# A minibinder against an Afifella outer membrane lipoprotein

The target is an outer membrane lipoprotein from Afifella, or possibly one domain of it: MHTRYITAAVLLSAAFLAGCQTGIGGREISSPVEGRWMSSDRVFVSTFSNGAMTTEDAKTGAQLATGSYNMAGPQTVEISWYSIATKQQRAATCTLAGSSSMTCRQPGASFTLHRV

The starting binder has 64 residues: DDDDIIYVRTIAEKVDEKFTKQYNFRYEEVEKDGKKKRIFEMTAKEYSGFSSLFAFLGIKPVAQ

Predicted starting complex, target first:
């Protein structure tokens, strides 16, 4: 057994590599908006995943909108979507209230989403 | 009152026919400033059941 092994340095390197690899091999840390969210009127569900948003009728699953989202702050998300029903691009700024509710505001209107 | 009639209009020139048939909304088309809009007629109770959807889609109440 060679007492002059630089094996300790190799072990430190392995720990270093393992930390990097396990952190990178997955996805980025989930945004607090990731998942399924139902509107307060229970008519639609929006799904937020990997920067994309889709919105479907809660009863039939018919697609109502597609879009994207970006965190603008720790409790603030900006969402942008194409409304299929009105054929218009729309946007809102949503504020999270805890982990299960957010209120989304637009000029002249607002809606609230609840995690399901 | 839940039976009060509310008129709701789109902000778009046209609303997809598939959407109106899916929810069975009663409506009339009107033109204003060269743009077509739909005016939906519903009770206040019906409106309250779709208020988040209407906000999400850009469909707003109009003055009676």
């Amino acid at each position: 057994m060679h007492t002059r092994y630089i094996t300790a340095a190799v072990l430190l390197s392995a720990a270093f590599l393992a930390g990097c690899q396990t952190g990178i091999g997955g996805r980025e840390i989930s945004s607090p908006v990731e998942g399924r969210w139902m509107s307060s009127d229970r008519v639609f569900v929006s799904t937020f995943s990997n920067g994309a948003m889709t919105t479907e009728d809660a009863k039939t699953g018919a697609q109502l909108a597609t879009g994207s989202y970006n965190m603008a702050g720790p409790q603030t998300v900006e969402i942008s979507w194409y409304s299929i029903a009105t054929k218009q691009q729309r946007a809102a700024t949503c504020t999270l209230a805890g982990s299960s509710s957010m209120t989304c505001r637009q000029p002249g209107a607002s809606f609230t989403l609840h995690r399901v | 009152d839940d039976d009060d009639i509310i008129y709701v209009r789109t902000i778009a020139e046209k609303v997809d026919e598939k959407f109106t048939k899916q929810y069975n909304f009663r409506y009339e088309e009107v033109e204003k400033d060269g743009k077509k809009k739909r005016i939906f007629e519903m009770t206040a109770k019906e409106y309250s059941g779709f208020s988040s959807l209407f906000a999400f889609l850009g469909i707003k109440p109009v003055a009676q």

The site spans several target strands and the loops around D41, A85 and P107. From helix 2, binder F56 rests among target F44, M53, T55, A65, W81 and F111, while binder F50 and L53 lie against target V43. From helix 1, binder F19 touches target A85, and binder Y23 meets target V43 and D57.

All structures and binding effects here are computed predictions, not measurements. Each round mutates the reference, the best design up to that point.

## Helix 2 and its surroundings

Round 1. A quick pass on E46K predicts a large loss of binding. Binder E46, in helix 2, has no stable contact with the target, yet reversing its charge leaves no reliable model of the complex. The contacts do not explain this, and the mutation is dropped.

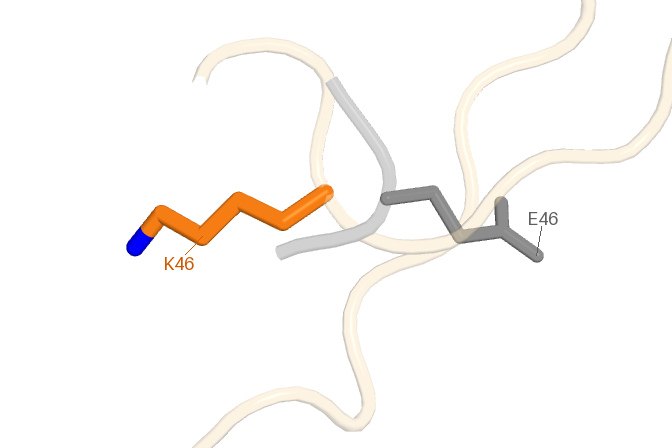
E46K, with the old side chain gray and the new one orange; target residues, blue in close-ups, are too distant to appear. Throughout, dashed lines are the polar contacts of just the one model drawn; some don't hold up in repeat predictions, and the text doesn't count them.

Round 2. In the F50Y variant, the predicted interaction is about the same. Either ring lies against target V43, although binder A12 loses touch with target Q88. The position seems to have room for a hydroxyl but no use for it, and F50 stays.

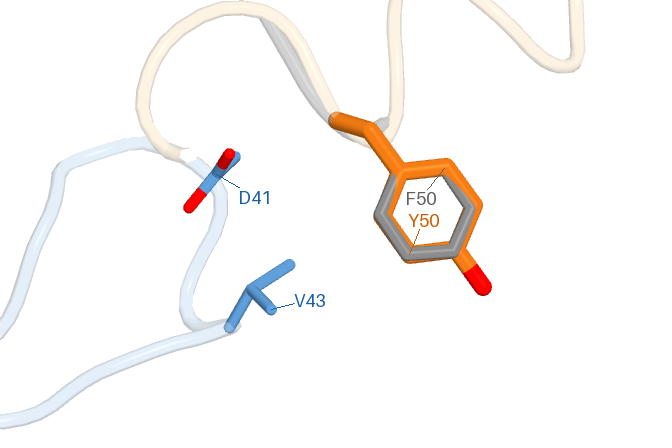
F50Y beside target D41 and V43.

Round 3. With S48A+G49A+L57N applied, binding is presumably maintained. Binder position 48 loses a faint contact with target D41, while 49 still grazes target D41 and V43. Binder L57 packs against target A85 and makes a backbone hydrogen bond to target T86; asparagine instead hydrogen-bonds to target S83. The changes may offset one another, and the reference stands.

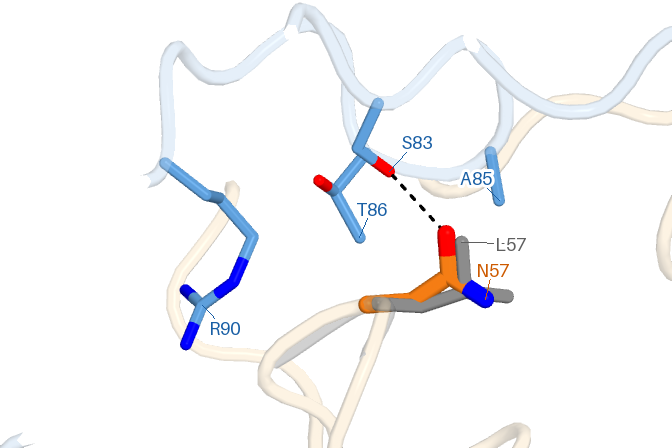
L57N near target S83, A85, T86 and R90.

Round 4. Per the model, S51E probably leaves recognition intact. Serine and glutamate both only brush target D41, perhaps too lightly for the added negative charge to be repelled much. The mutation is not kept.

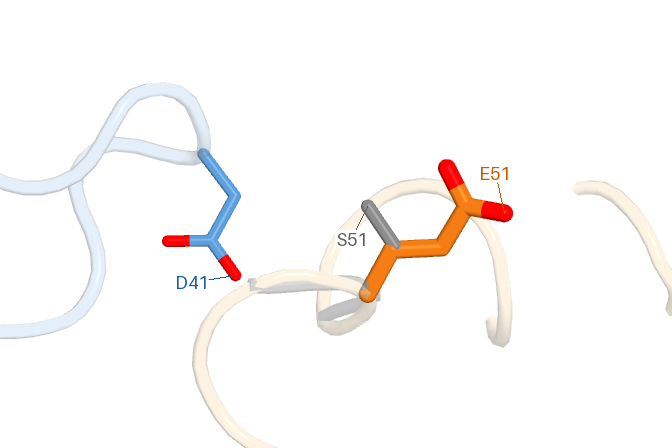
S51E next to target D41.

Round 5. When V15N+F50Y+L53H is modeled, the complex is strongly destabilized, and no dependable pose emerges. In the reference, binder loop residue V15 skims target A85, and binder L53 packs against target V43 and F44, its backbone bonded to target D41. Since F50Y alone is tolerated, suspicion falls on the other mutations or on the combination. A polar histidine may suit that hydrophobic patch poorly. All are discarded.

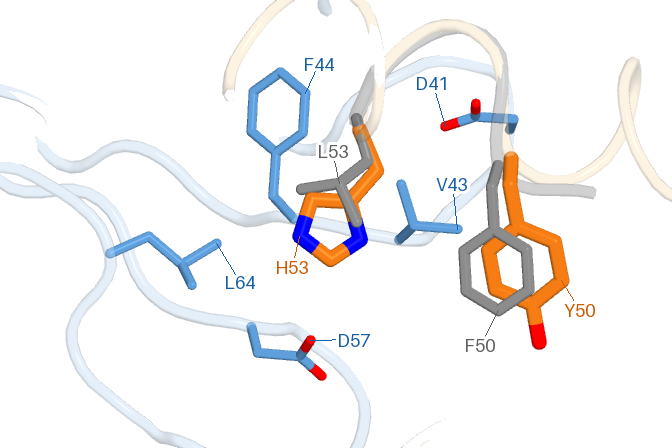
L53H and F50Y with target D41, V43, F44, D57 and L64.

Round 6. A quick pass on D3N+D4A+L57N predicts better binding, and this becomes the reference. Binder positions 3 and 4, near the N terminus, lose their negative charges but have no lasting target contact before or after. Binder N57 again hydrogen-bonds to target S83, and binder S52 gains contact with target F44. L57N also appears in the neutral round 3, so it cannot simply be given the credit.

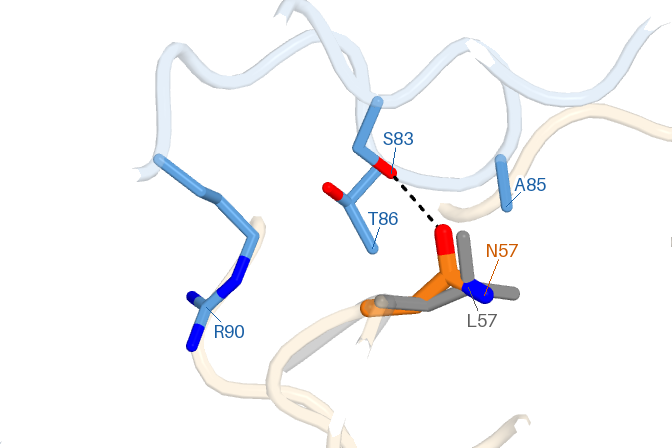
L57N with target S83, A85, T86 and R90.

Round 7. In the F50N variant, the predicted interaction is greatly weakened, so F50 stays. Asparagine only grazes target D41 and V43. Binder Y23 stops packing against target V43 and D57, and binder S52 trades packing on target D41 for a hydrogen bond. Together with F50Y, this suggests that a large ring is needed to cover the valine and support neighboring contacts.

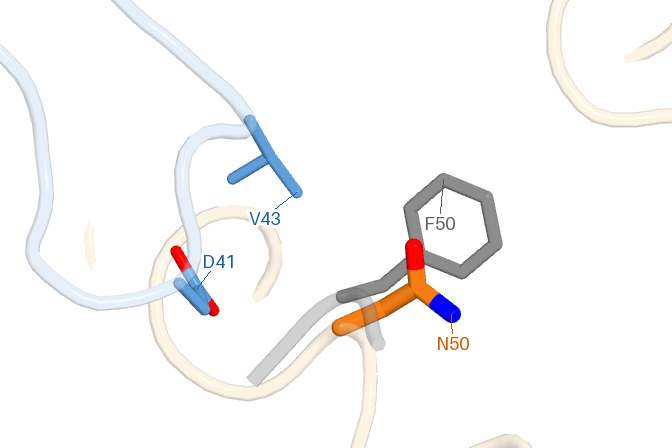
F50N beside target D41 and V43.

## Contacts from both helices

Round 8. With F19Q applied, binding is presumably much reduced. The phenylalanine in helix 1 rests on target A85, whereas glutamine yields no credible placement of the binder. A flexible amide is probably a poor partner for alanine's methyl group. The reference is unchanged.

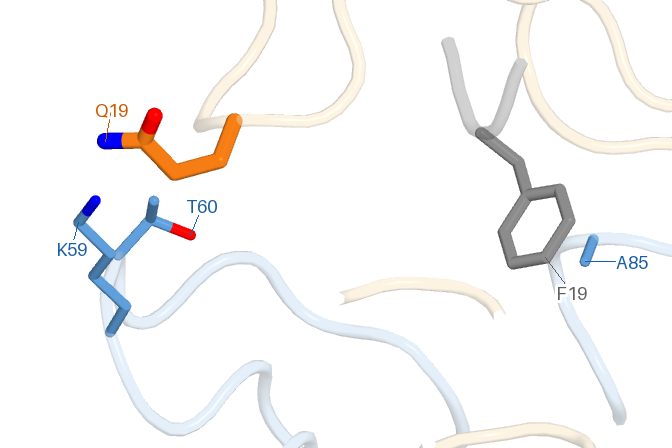
F19Q, laid onto the earlier design's pose, with target K59, T60 and A85.

Round 9. Per the model, A55Y probably impairs recognition. Binder A55 fits against target F111 and makes a backbone hydrogen bond to target Q106. Tyrosine loses both and leans on target A109. Binder S52 also leaves target F44, although binder N57 picks up target A85 and T86. The ring may be too bulky for this spot on helix 2, and alanine is retained.

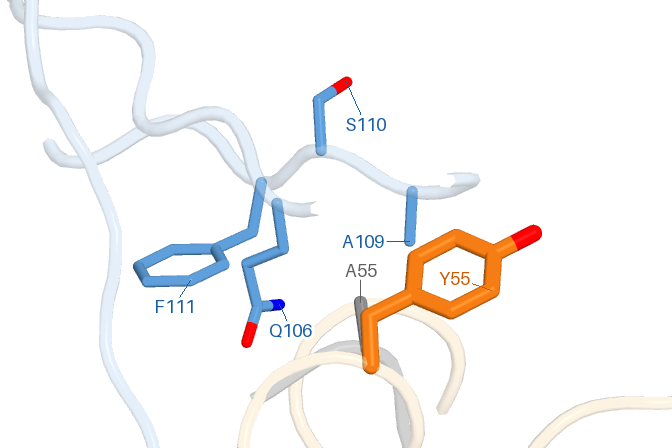
A55Y among target Q106, A109, S110 and F111.

Round 10. When D16I+L53Q+A55V is modeled, the complex is severely destabilized and cannot be placed with confidence. In the reference, binder loop residue D16 packs against target A85, bonds to it backbone to backbone, and forms a salt bridge with target K87. Isoleucine cannot make that bridge, glutamine brings polarity to target V43 and F44, and valine adds bulk beside target F111. Any of these could be responsible, and none is kept.

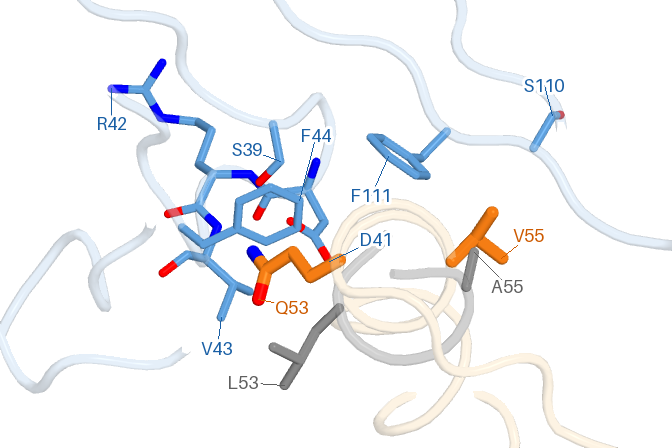
L53Q and A55V, laid onto the earlier design's pose, with target S39, D41, V43, F44 and F111.

Round 11. A quick pass on Q22R predicts improved binding, and the mutation joins the reference. The glutamine in helix 1 hydrogen-bonds to target D57 and T60, while arginine simply packs against target D57. A positive charge near that aspartate plausibly helps, though no salt bridge is seen.

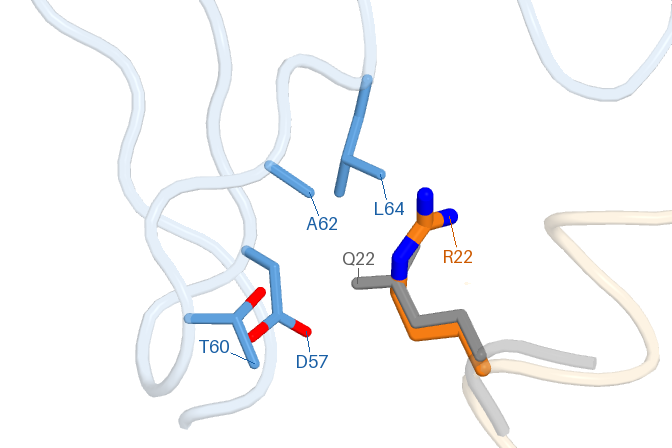
Q22R near target D57, T60, A62 and L64.

## The rim of the interface and the scaffold behind it

Round 12. In the I11K variant, the predicted interaction is strengthened, so K11 is carried forward. Both residues at this binder loop position make only glancing contact with target Q88, which leaves the gain unexplained. Lysine may suit a polar edge better than isoleucine does.

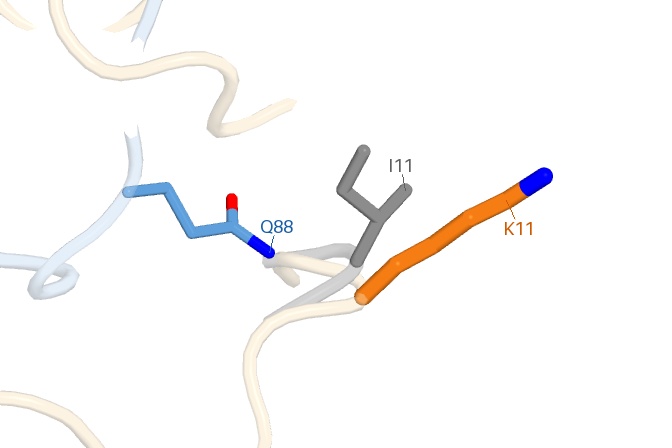
I11K beside target Q88.

Round 13. With M42I applied, binding is presumably reduced, and M42 stays. Neither residue at this position in binder strand 3 holds a contact with the target. Any effect is probably indirect, perhaps through the branched side chain altering the binder's own packing.

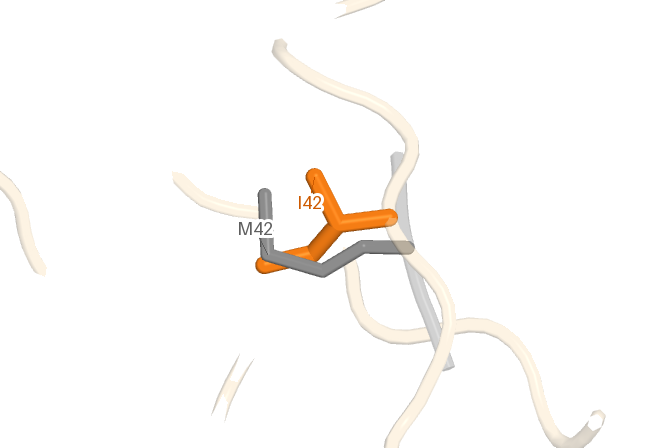
M42I, with no target residue close enough to be drawn.

Round 14. Per the model, D16S probably weakens recognition. Serine keeps the backbone hydrogen bond with target A85 but no longer packs against it. Binder A12 loses target Q88 and binder K60 loses its hydrogen bond to the backbone of target P107, while binder I59 gains target T86. Aspartate's size or charge seems to matter beyond the backbone bond, and it is retained.

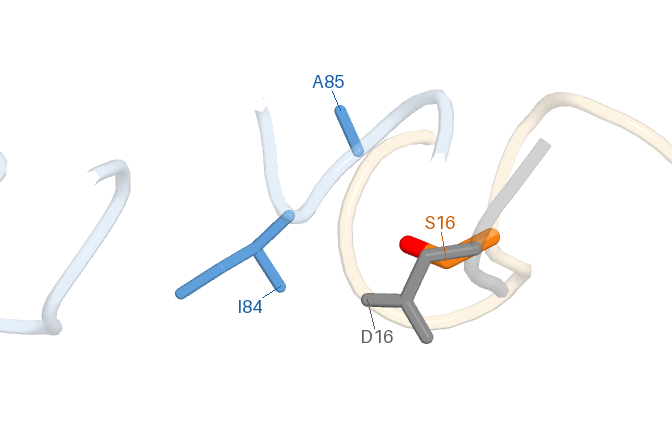
D16S next to target I84 and A85.

Round 15. When F19Y is modeled, the complex is greatly destabilized. Tyrosine fails to hold target A85, and binder A12 and R22 lose their contacts with target Q88 and D57, respectively. Since glutamine also fares badly here, the position appears to need a nonpolar side chain; a ring alone is not enough. F19 stays.

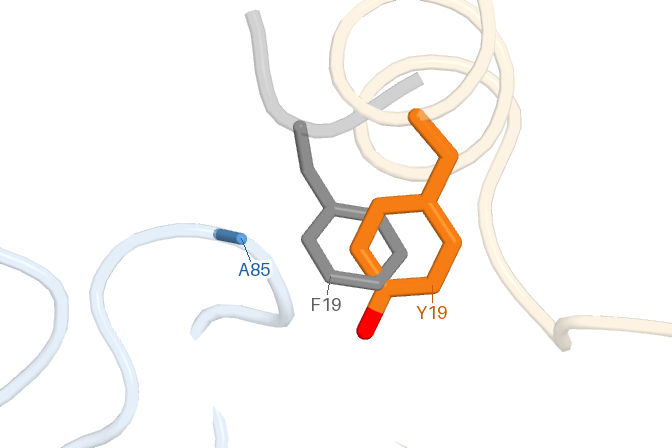
F19Y beside target A85.

Round 16. A quick pass on V8L+S52L+K60T predicts little change in binding, so the reference stands. Binder position 8, in strand 1, stays clear of the target. Binder L52 packs against target S40, D41 and F111, giving up serine's contact with target F44 and its backbone bond to target D41. K60T removes the bond to target P107. Binder I59 gains target T86, but binder R22 slips off target D57, and binder Y23 and F50 off target V43. Gains and losses may cancel.

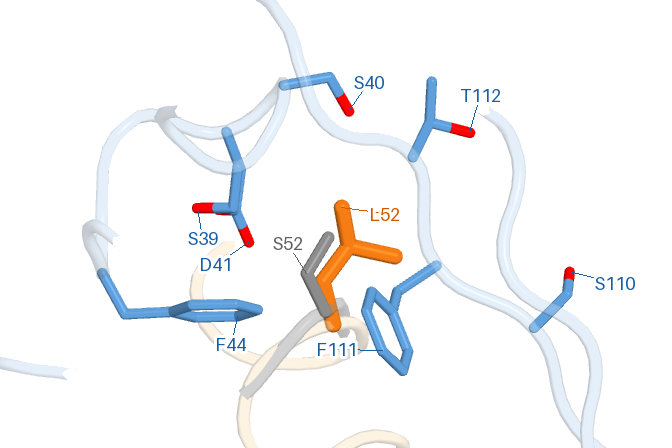
S52L with target S39, S40, D41, F44 and F111.

## The resulting interface

The best design is the reference from round 12, carrying D3N+D4A+I11K+Q22R+L57N: DDNAIIYVRTKAEKVDEKFTKRYNFRYEEVEKDGKKKRIFEMTAKEYSGFSSLFAFNGIKPVAQ

It is predicted to bind far better than the starting design, with a confidently modeled interface.

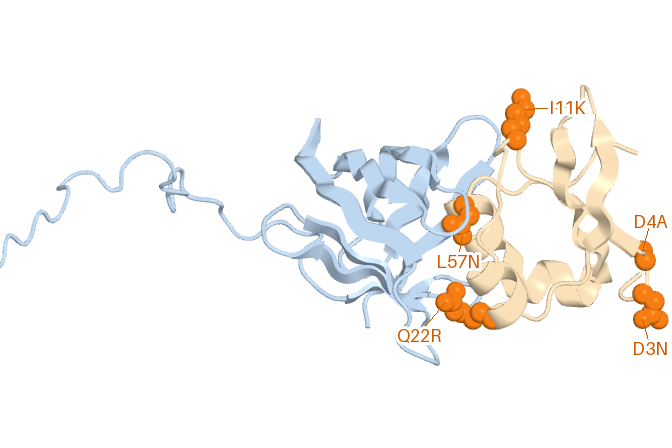
The final complex, with the target pale blue, the binder pale orange and side chains that differ from the start as orange spheres.

## What the target wants from a binder

The predictions favor a hydrophobic center on helix 2. Binder F56 fills the pocket around target W81, although no round tests it. Binder position 50 takes phenylalanine or tyrosine against target V43, and position 55 prefers alanine to tyrosine beside target F111. Leucine looks prudent at binder position 53, though its polar replacements are tried only in combinations.

Along the target's A85 loop, the predictions favor binder F19 and D16, with binder N57 a compatible partner for target S83. At the rim they favor binder R22, which joins Y23 at target D57, and binder K11 near target Q88.

The changes to avoid are polar groups at binder position 19, a small polar residue at 50, a bulky ring at 55 and serine at 16. Positive charge is no general remedy, and residues away from the target are not free to vary: both E46K and M42I lower predicted binding.